# Minibinder variants against a bacterial DUF4157 domain-containing protein

Target sequence: MIIVLHALLKNTKISAITLFPLIILRTRALRSDSELITHEKIHLRQQLELLIVFFYIWYVVEYYYHFFRLKNPYKAYKAISFEREAYAMEHDPNYLATRKLWSFWNYMG

Starting binder sequence: NPEEDPNAGPLSFPEMLGVEFVATLLIVTALALLKKKGKDSEESIKKTIKKILRFISRIAAKMTGDKHVNEEVEIEN

Backbone model:
Amino acid sequence: MIIVLHALLKNTKISAITLFPLIILRTRALRSDSELITHEKIHLRQQLELLIVFFYIWYVVEYYYHFFRLKNPYKAYKAISFEREAYAMEHDPNYLATRKLWSFWNYMG
Amino acid sequence: NPEEDPNAGPLSFPEMLGVEFVATLLIVTALALLKKKGKDSEESIKKTIKKILRFISRIAAKMTGDKHVNEEVEIEN
Repeated sequence: MIIVLHALLKNTKISAITLFPLIILRTRALRSDSELITHEKIHLRQQLELLIVFFYIWYVVEYYYHFFRLKNPYKAYKAISFEREAYAMEHDPNYLATRKLWSFWNYMG
Repeated sequence: NPEEDPNAGPLSFPEMLGVEFVATLLIVTALALLKKKGKDSEESIKKTIKKILRFISRIAAKMTGDKHVNEEVEIEN
């Protein structure tokens, strides 16, 4: 389910977030951004396979591991395995049809 | 899930993750309760989601100091 909610995201630079089972977009125009939507759909699969709670635990652990190593919030964010998977595969609209469980594991490091 | 700089908004990245986590738990819990009570019609689900998202939007606005938030929610399938 895709929802446009400007009020939630208007004071941020964030175009979309995943609130399982929802995808929240900042503006209506973003409904046609297929890579953005695929990116967030990958996060839905990651949250589902990790039962949401473990997704957030692992996400935070990886964020701070890379933050202390790289000393840069943006670089730490981009190094998270979940984000690396999403950015690597967001261009492929058919990725989710053949995505194997635990595919984020291939992006660890 | 920021697209650019995770600290570019008035909320820090950890604060935004916390909001996402709490919001996700509220949504999942509310949907599970609707299903358990047999009240999982499409209209009931949309109504419940709108209520939760209005609440989360009000909280997010309070954290950023925005006093004039339009709480209208658009849902499309």

The site on the DUF4157 domain-containing protein included hydrophobic strands near its N-terminus, the adjoining loops and a helical surface rich in tyrosine. The first helix of the 77-residue binder lay against target Leu19, Phe20, Tyr56 and Tyr59, while its second helix and C-terminal strand met the target's N-terminal region. All structures and outcomes described here were computed predictions, and none was measured.

Each variant was compared with the parent, meaning the best design up to that point. Residues belong to the binder unless marked as the target's.

1. The Glu3Leu+Phe21Asn variant's predicted affinity sank far below that of the parent, the starting design. In the parent, loop residue Glu3 hydrogen-bonded to target Ser15, and Phe21 in the first helix rested against target Val53 and Tyr56. The variant could not be placed reliably on the target. Replacing an aromatic ring with a small amide plausibly cost hydrophobic contact, though neither edit was tested alone.

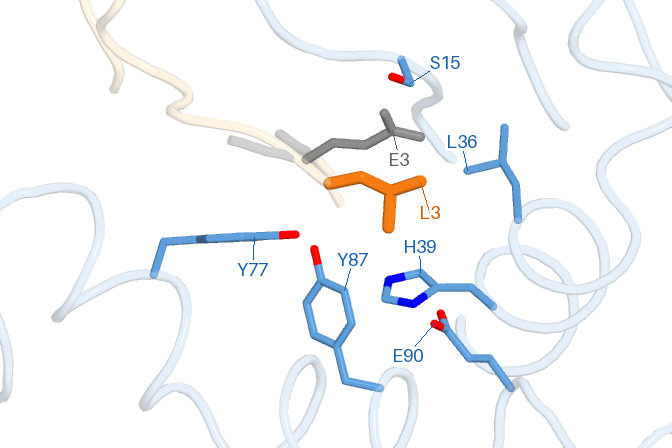
Glu3Leu near target Ser15 and Leu36, with the old side chain in gray, the new one in orange and target residues in blue. Dashes in these pictures mark polar contacts in a single prediction; the text goes by what most predictions agree on, which may be fewer bonds.

2. Variant Phe21Arg+Asp66Ala, modelled against the target, showed a large loss in affinity and yielded no dependable bound structure. Arginine put a charge where Phe21 had met target Val53 and Tyr56. Alanine removed the loop carboxylate that had formed a salt bridge with target Lys10 and a hydrogen bond with target Asn11. Either change could have contributed.

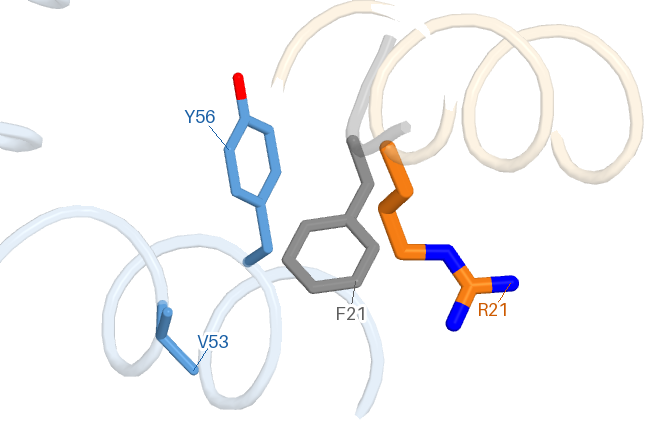
Phe21Arg beside target Val53 and Tyr56.

3. With Thr24Val+Leu25Val, the binder was predicted to bind worse than the parent. In the first helix, Val24 kept threonine's contacts with target Phe20 and Ile52 and added target Leu19, while position 25 had no consistent partner before or after. Elsewhere, Asp66 lost its hydrogen bond to target Asn11. The threonine hydroxyl may have been useful, or valine at 25 may have supported the helix less well than leucine.

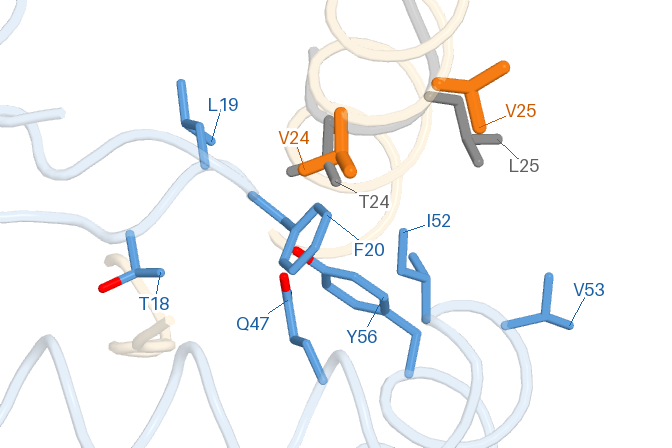
Thr24Val+Leu25Val with target Leu19, Phe20, Gln47, Ile52 and Tyr56.

4. For Glu20Phe+Leu53Ile, computed affinity was greatly lowered relative to the parent. Glu20 in the first helix had lain against target Ile17, Leu19 and Tyr56, and Leu53 in the second against target Ile3, Leu5 and Ile24. A bulky ring or a differently branched chain may have fitted poorly, but the variant's placement was too uncertain to show which.

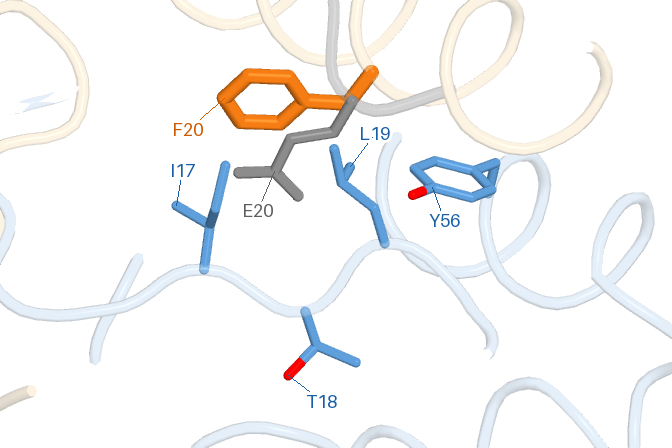
Glu20Phe among target Ile17, Thr18, Leu19 and Tyr56.

5. With Glu3Asp+Leu53Val in place, the target was expected to be held more weakly. Asp3 traded the hydrogen bond to target Ser15 for a backbone hydrogen bond with target Tyr87, and sat near the like charge of target Glu40. The smaller Val53 still reached target Leu5 but lost target Ile3 and Ile24. Hydrogen bonds to target Asn11 and Val4 also disappeared, so both repulsion and looser packing were plausible causes.

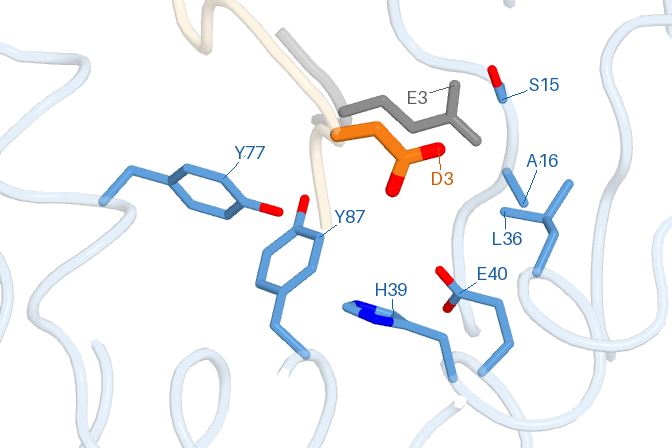
Glu3Asp with target Ser15, Leu36, Glu40 and Tyr87.

6. The predicted binding verdict for Leu17Ile+Ile27Val was that it worsened. Ile17 kept leucine's contact with target Tyr59 and added target Tyr56, while position 27 shifted from target Leu19 to target Leu22. Glu20 and Thr24 gained hydrogen bonds to target Tyr56, although Glu20 left target Ile17. These contacts did not clearly explain the loss, and the starting design remained the parent.

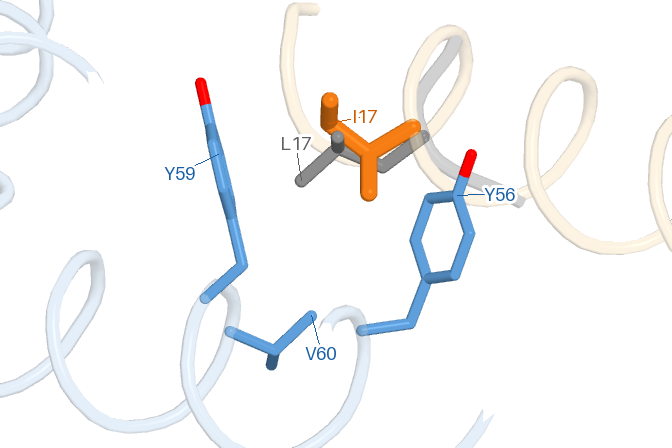
Leu17Ile beside target Tyr56, Tyr59 and Val60.

7. The Thr24Asp+Glu76Ile variant's predicted affinity rose far above the parent's, and both edits were carried forward. Thr24 had simply touched target Phe20 and Ile52. Asp24 kept those contacts, added target Leu19, and hydrogen-bonded to the backbone of target Phe20 and to target Gln47 and Tyr56. Its carboxylate apparently suited a cluster of donors within an otherwise hydrophobic patch. In the strand, Ile76 gave up glutamate's salt bridge with target Arg31 but stayed against that residue, packed with target Ile2 and Val4, and paired its backbone with that of target Ile2. Isoleucine generally favors strands, so both edits may have helped.

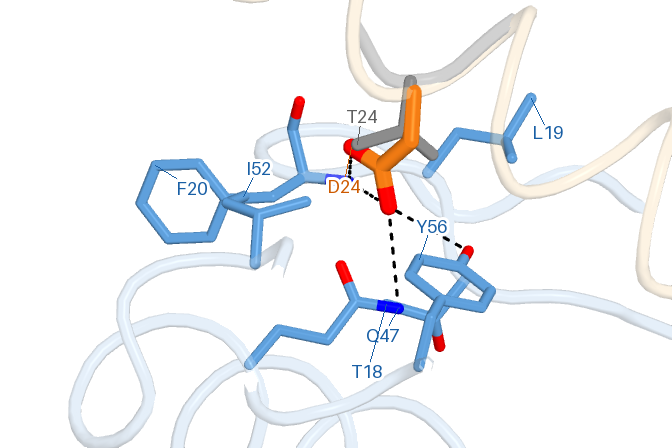
Thr24Asp among target Leu19, Phe20, Gln47, Ile52 and Tyr56.

8. Variant Pro6Glu+Asp24Val showed a loss in modelled affinity against the new parent. Loop residue Pro6 had leaned on target Pro73 and Tyr74, whereas glutamate found no lasting contact. Val24 still touched target Leu19 and Ile52 but could not make aspartate's hydrogen bonds. This was consistent with a polar role for position 24, although the loop edit may have shared the cost.

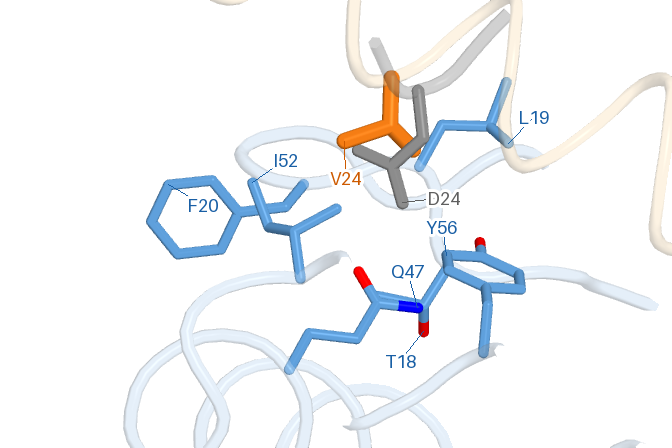
Asp24Val among target Leu19, Phe20, Gln47, Ile52 and Tyr56.

9. When Glu3Leu+Ile27Met was made, the binder was predicted to bind worse. Position 3 only grazed the target in both parent and variant. Ile27 had spanned target Leu19 and Leu22, while methionine retained only the latter. Valine in variant 6 had also lost target Leu19, suggesting that isoleucine's shape suited this strand surface better than either replacement.

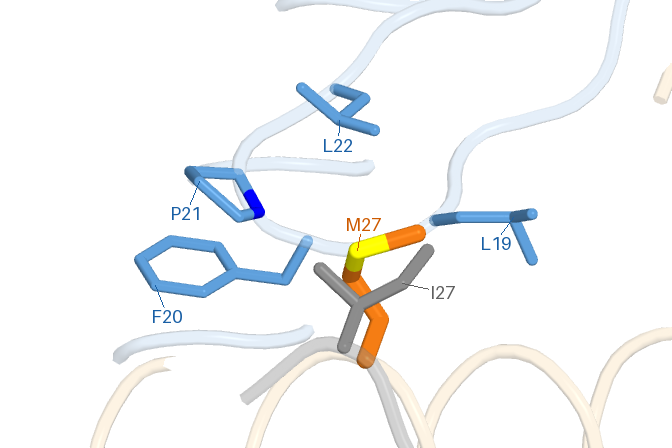
Ile27Met near target Leu19, Phe20, Pro21 and Leu22.

10. For Gly9Lys+Ile56Val, computed affinity was raised, and the variant became the parent. Loop position 9 only brushed target Asn11 before and after, as position 56 in the second helix did target Leu8. The main changes lay elsewhere: Leu11 formed a backbone-to-backbone hydrogen bond with target Asn11, Leu17 gained target Tyr56 and Val60, and Pro6 and Asn7 left target Pro73. Replacing a flexible glycine may have settled the loop differently, but neither edit was isolated.

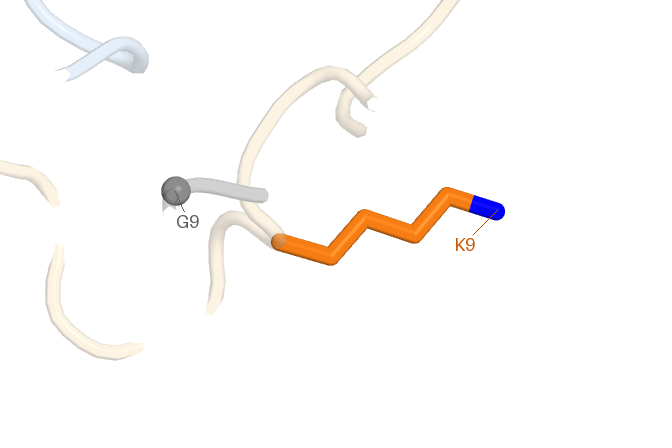
Gly9Lys, with the old binder overlaid on the new pose and no target residue near enough to draw.

11. With Phe13Pro+Asp24Lys, the target was expected to be held far more weakly. Phe13 in the first helix had nestled among target Tyr59, Tyr63 and Tyr77, of which proline reached only Tyr63. Lys24 kept aspartate's packing partners but lost the hydrogen bonds to target Phe20, Gln47 and Tyr56, as might be expected of a side chain that cannot accept them. Both the lost ring and the reversed charge were likely contributors.

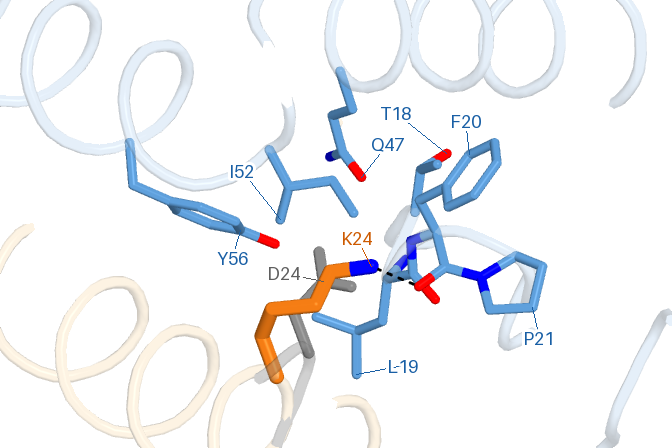
Asp24Lys among target Leu19, Phe20, Gln47, Ile52 and Tyr56.

12. For Thr64Ala+Glu71Pro, the computed verdict was improved binding, and both edits were kept. Ala64 in the second helix stayed against target Asn11 without threonine's hydrogen bond, and loop position 71 remained in marginal contact with target Leu5 and Ala7. Ser57 gained contact with target Ala7 and Leu8, and Asp66 packed against target Lys10, while Leu17 lost target Val60. Alanine's preference for helices or proline's stiffening of the loop might have helped seat this region.

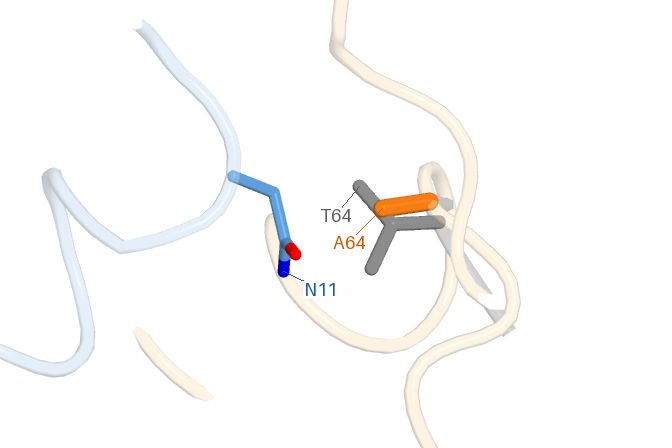
Thr64Ala beside target Asn11.

13. The Glu3Asp+Glu20Gln variant's predicted affinity stayed about level with that of the parent, which was retained. Asp3 lost the backbone hydrogen bond that Glu3 had made with target Lys10. Gln20 kept target Ile17 and Tyr56, added target Leu19, and hydrogen-bonded to target Tyr56 and the backbone of target Thr18. Meanwhile, Phe21 lost target Val53, so gains and losses may have cancelled.

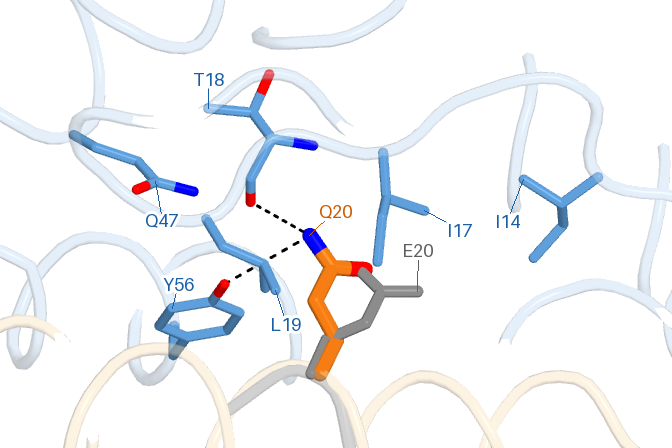
Glu20Gln with target Ile17, Thr18, Leu19 and Tyr56.

14. Variant Glu20Asp+Leu31Lys, modelled against the target, gave a large loss in affinity. The shorter Asp20 touched target Leu19 and Tyr56 but no longer reached target Ile17. Further along the first helix, Leu31 had covered target Pro21, which lysine scarcely met, and Val28 lost target Phe20. Reduced reach at 20 and a charge beside the target's hydrophobic loop were both reasonable explanations.

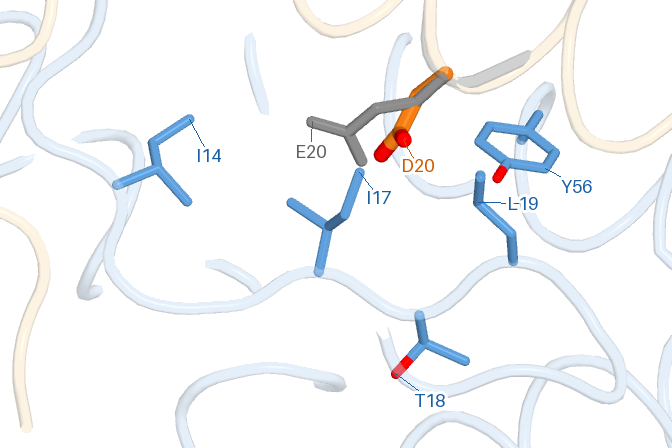
Glu20Asp with target Ile17, Thr18, Leu19 and Tyr56.

15. With Ala60Leu+Glu74Asp, the binder was predicted to bind worse. Leu60 packed against target Leu8, which alanine had hardly reached, but Met16 lost its own contact there. In the strand, Asp74 preserved both the backbone pairing with target Val4 and the salt bridge with target Arg28. Glu3's hydrogen bond and Asp66's packing with target Lys10 were lost. The edited residues' contacts did not explain the result, though the larger leucine may have displaced its neighbors.

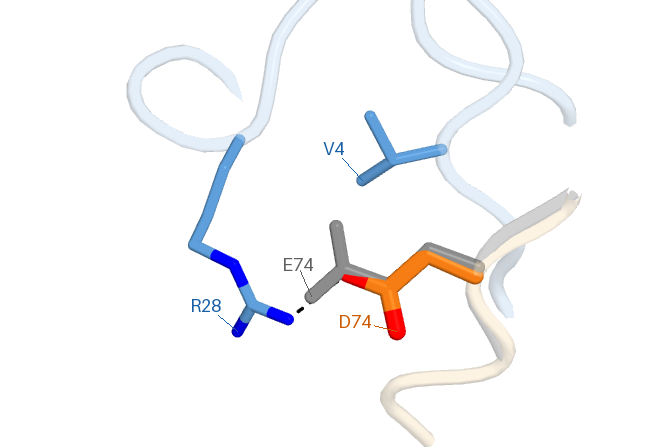
Glu74Asp beside target Val4 and Arg28.

16. For Asn1Ser+Ile49Thr, computed affinity was neither clearly raised nor lowered, and the parent stayed. Asn1 had no stable partner, and serine only skimmed target Lys10. In the second helix, Thr49 kept isoleucine's contact with target Leu22 but lost target Met1, suggesting that this position could tolerate a smaller, more polar side chain.

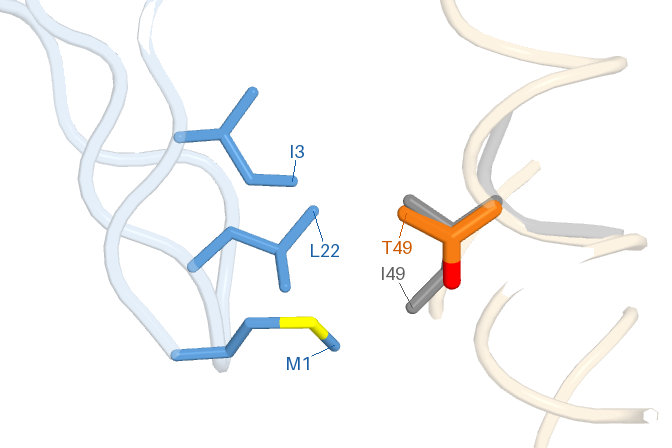
Ile49Thr near target Met1, Ile3 and Leu22.

The best design overall was variant 12, which carried Gly9Lys+Thr24Asp+Ile56Val+Thr64Ala+Glu71Pro+Glu76Ile. It was predicted to bind far better than the starting design, and its interface was modelled with confidence.

Final binder sequence: NPEEDPNAKPLSFPEMLGVEFVADLLIVTALALLKKKGKDSEESIKKTIKKILRFVSRIAAKMAGDKHVNPEVEIIN

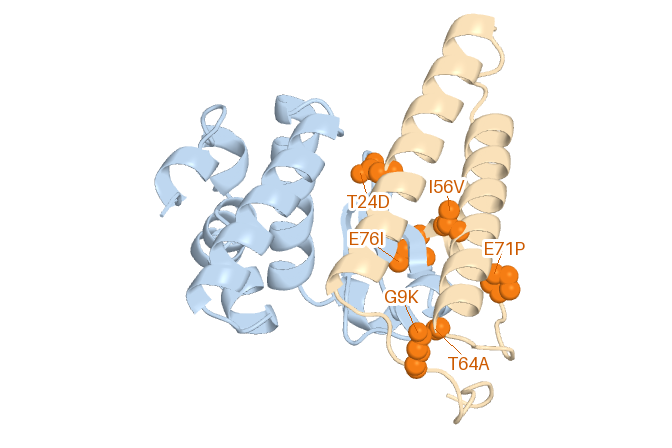
The final complex, with the target in pale blue, the binder in pale orange and side chains that differ from the start as orange spheres.

The predictions favored a largely hydrophobic first helix with a well-placed hydrogen-bond acceptor. Aromatic Phe13 and Phe21, together with Leu17, covered the target's tyrosine-rich surface, while aliphatic Ile27, Val28 and Leu31 covered target Leu19 through Leu22. Between them, Asp24 engaged target Gln47, Tyr56 and the Phe20 backbone. Position 20 appeared to need the length of glutamate or glutamine more than a charge.

Against the target's N-terminal region, the favored design had leucine at 53, an acid at 66 for target Lys10, and a strand in which Glu74 and hydrophobic Ile76 paired with target Val4 and Ile2. Lys9, Val56, Ala64 and Pro71 accompanied predicted gains with little direct contact, possibly by shaping the binder.

Because edits came in pairs, these preferences remained inferences. The predictions disfavored variants with proline at 13, polar or charged residues at 21 or 31, valine or lysine at 24, phenylalanine or aspartate at 20, or replacements for Ile27 and Leu53, even hydrophobic ones.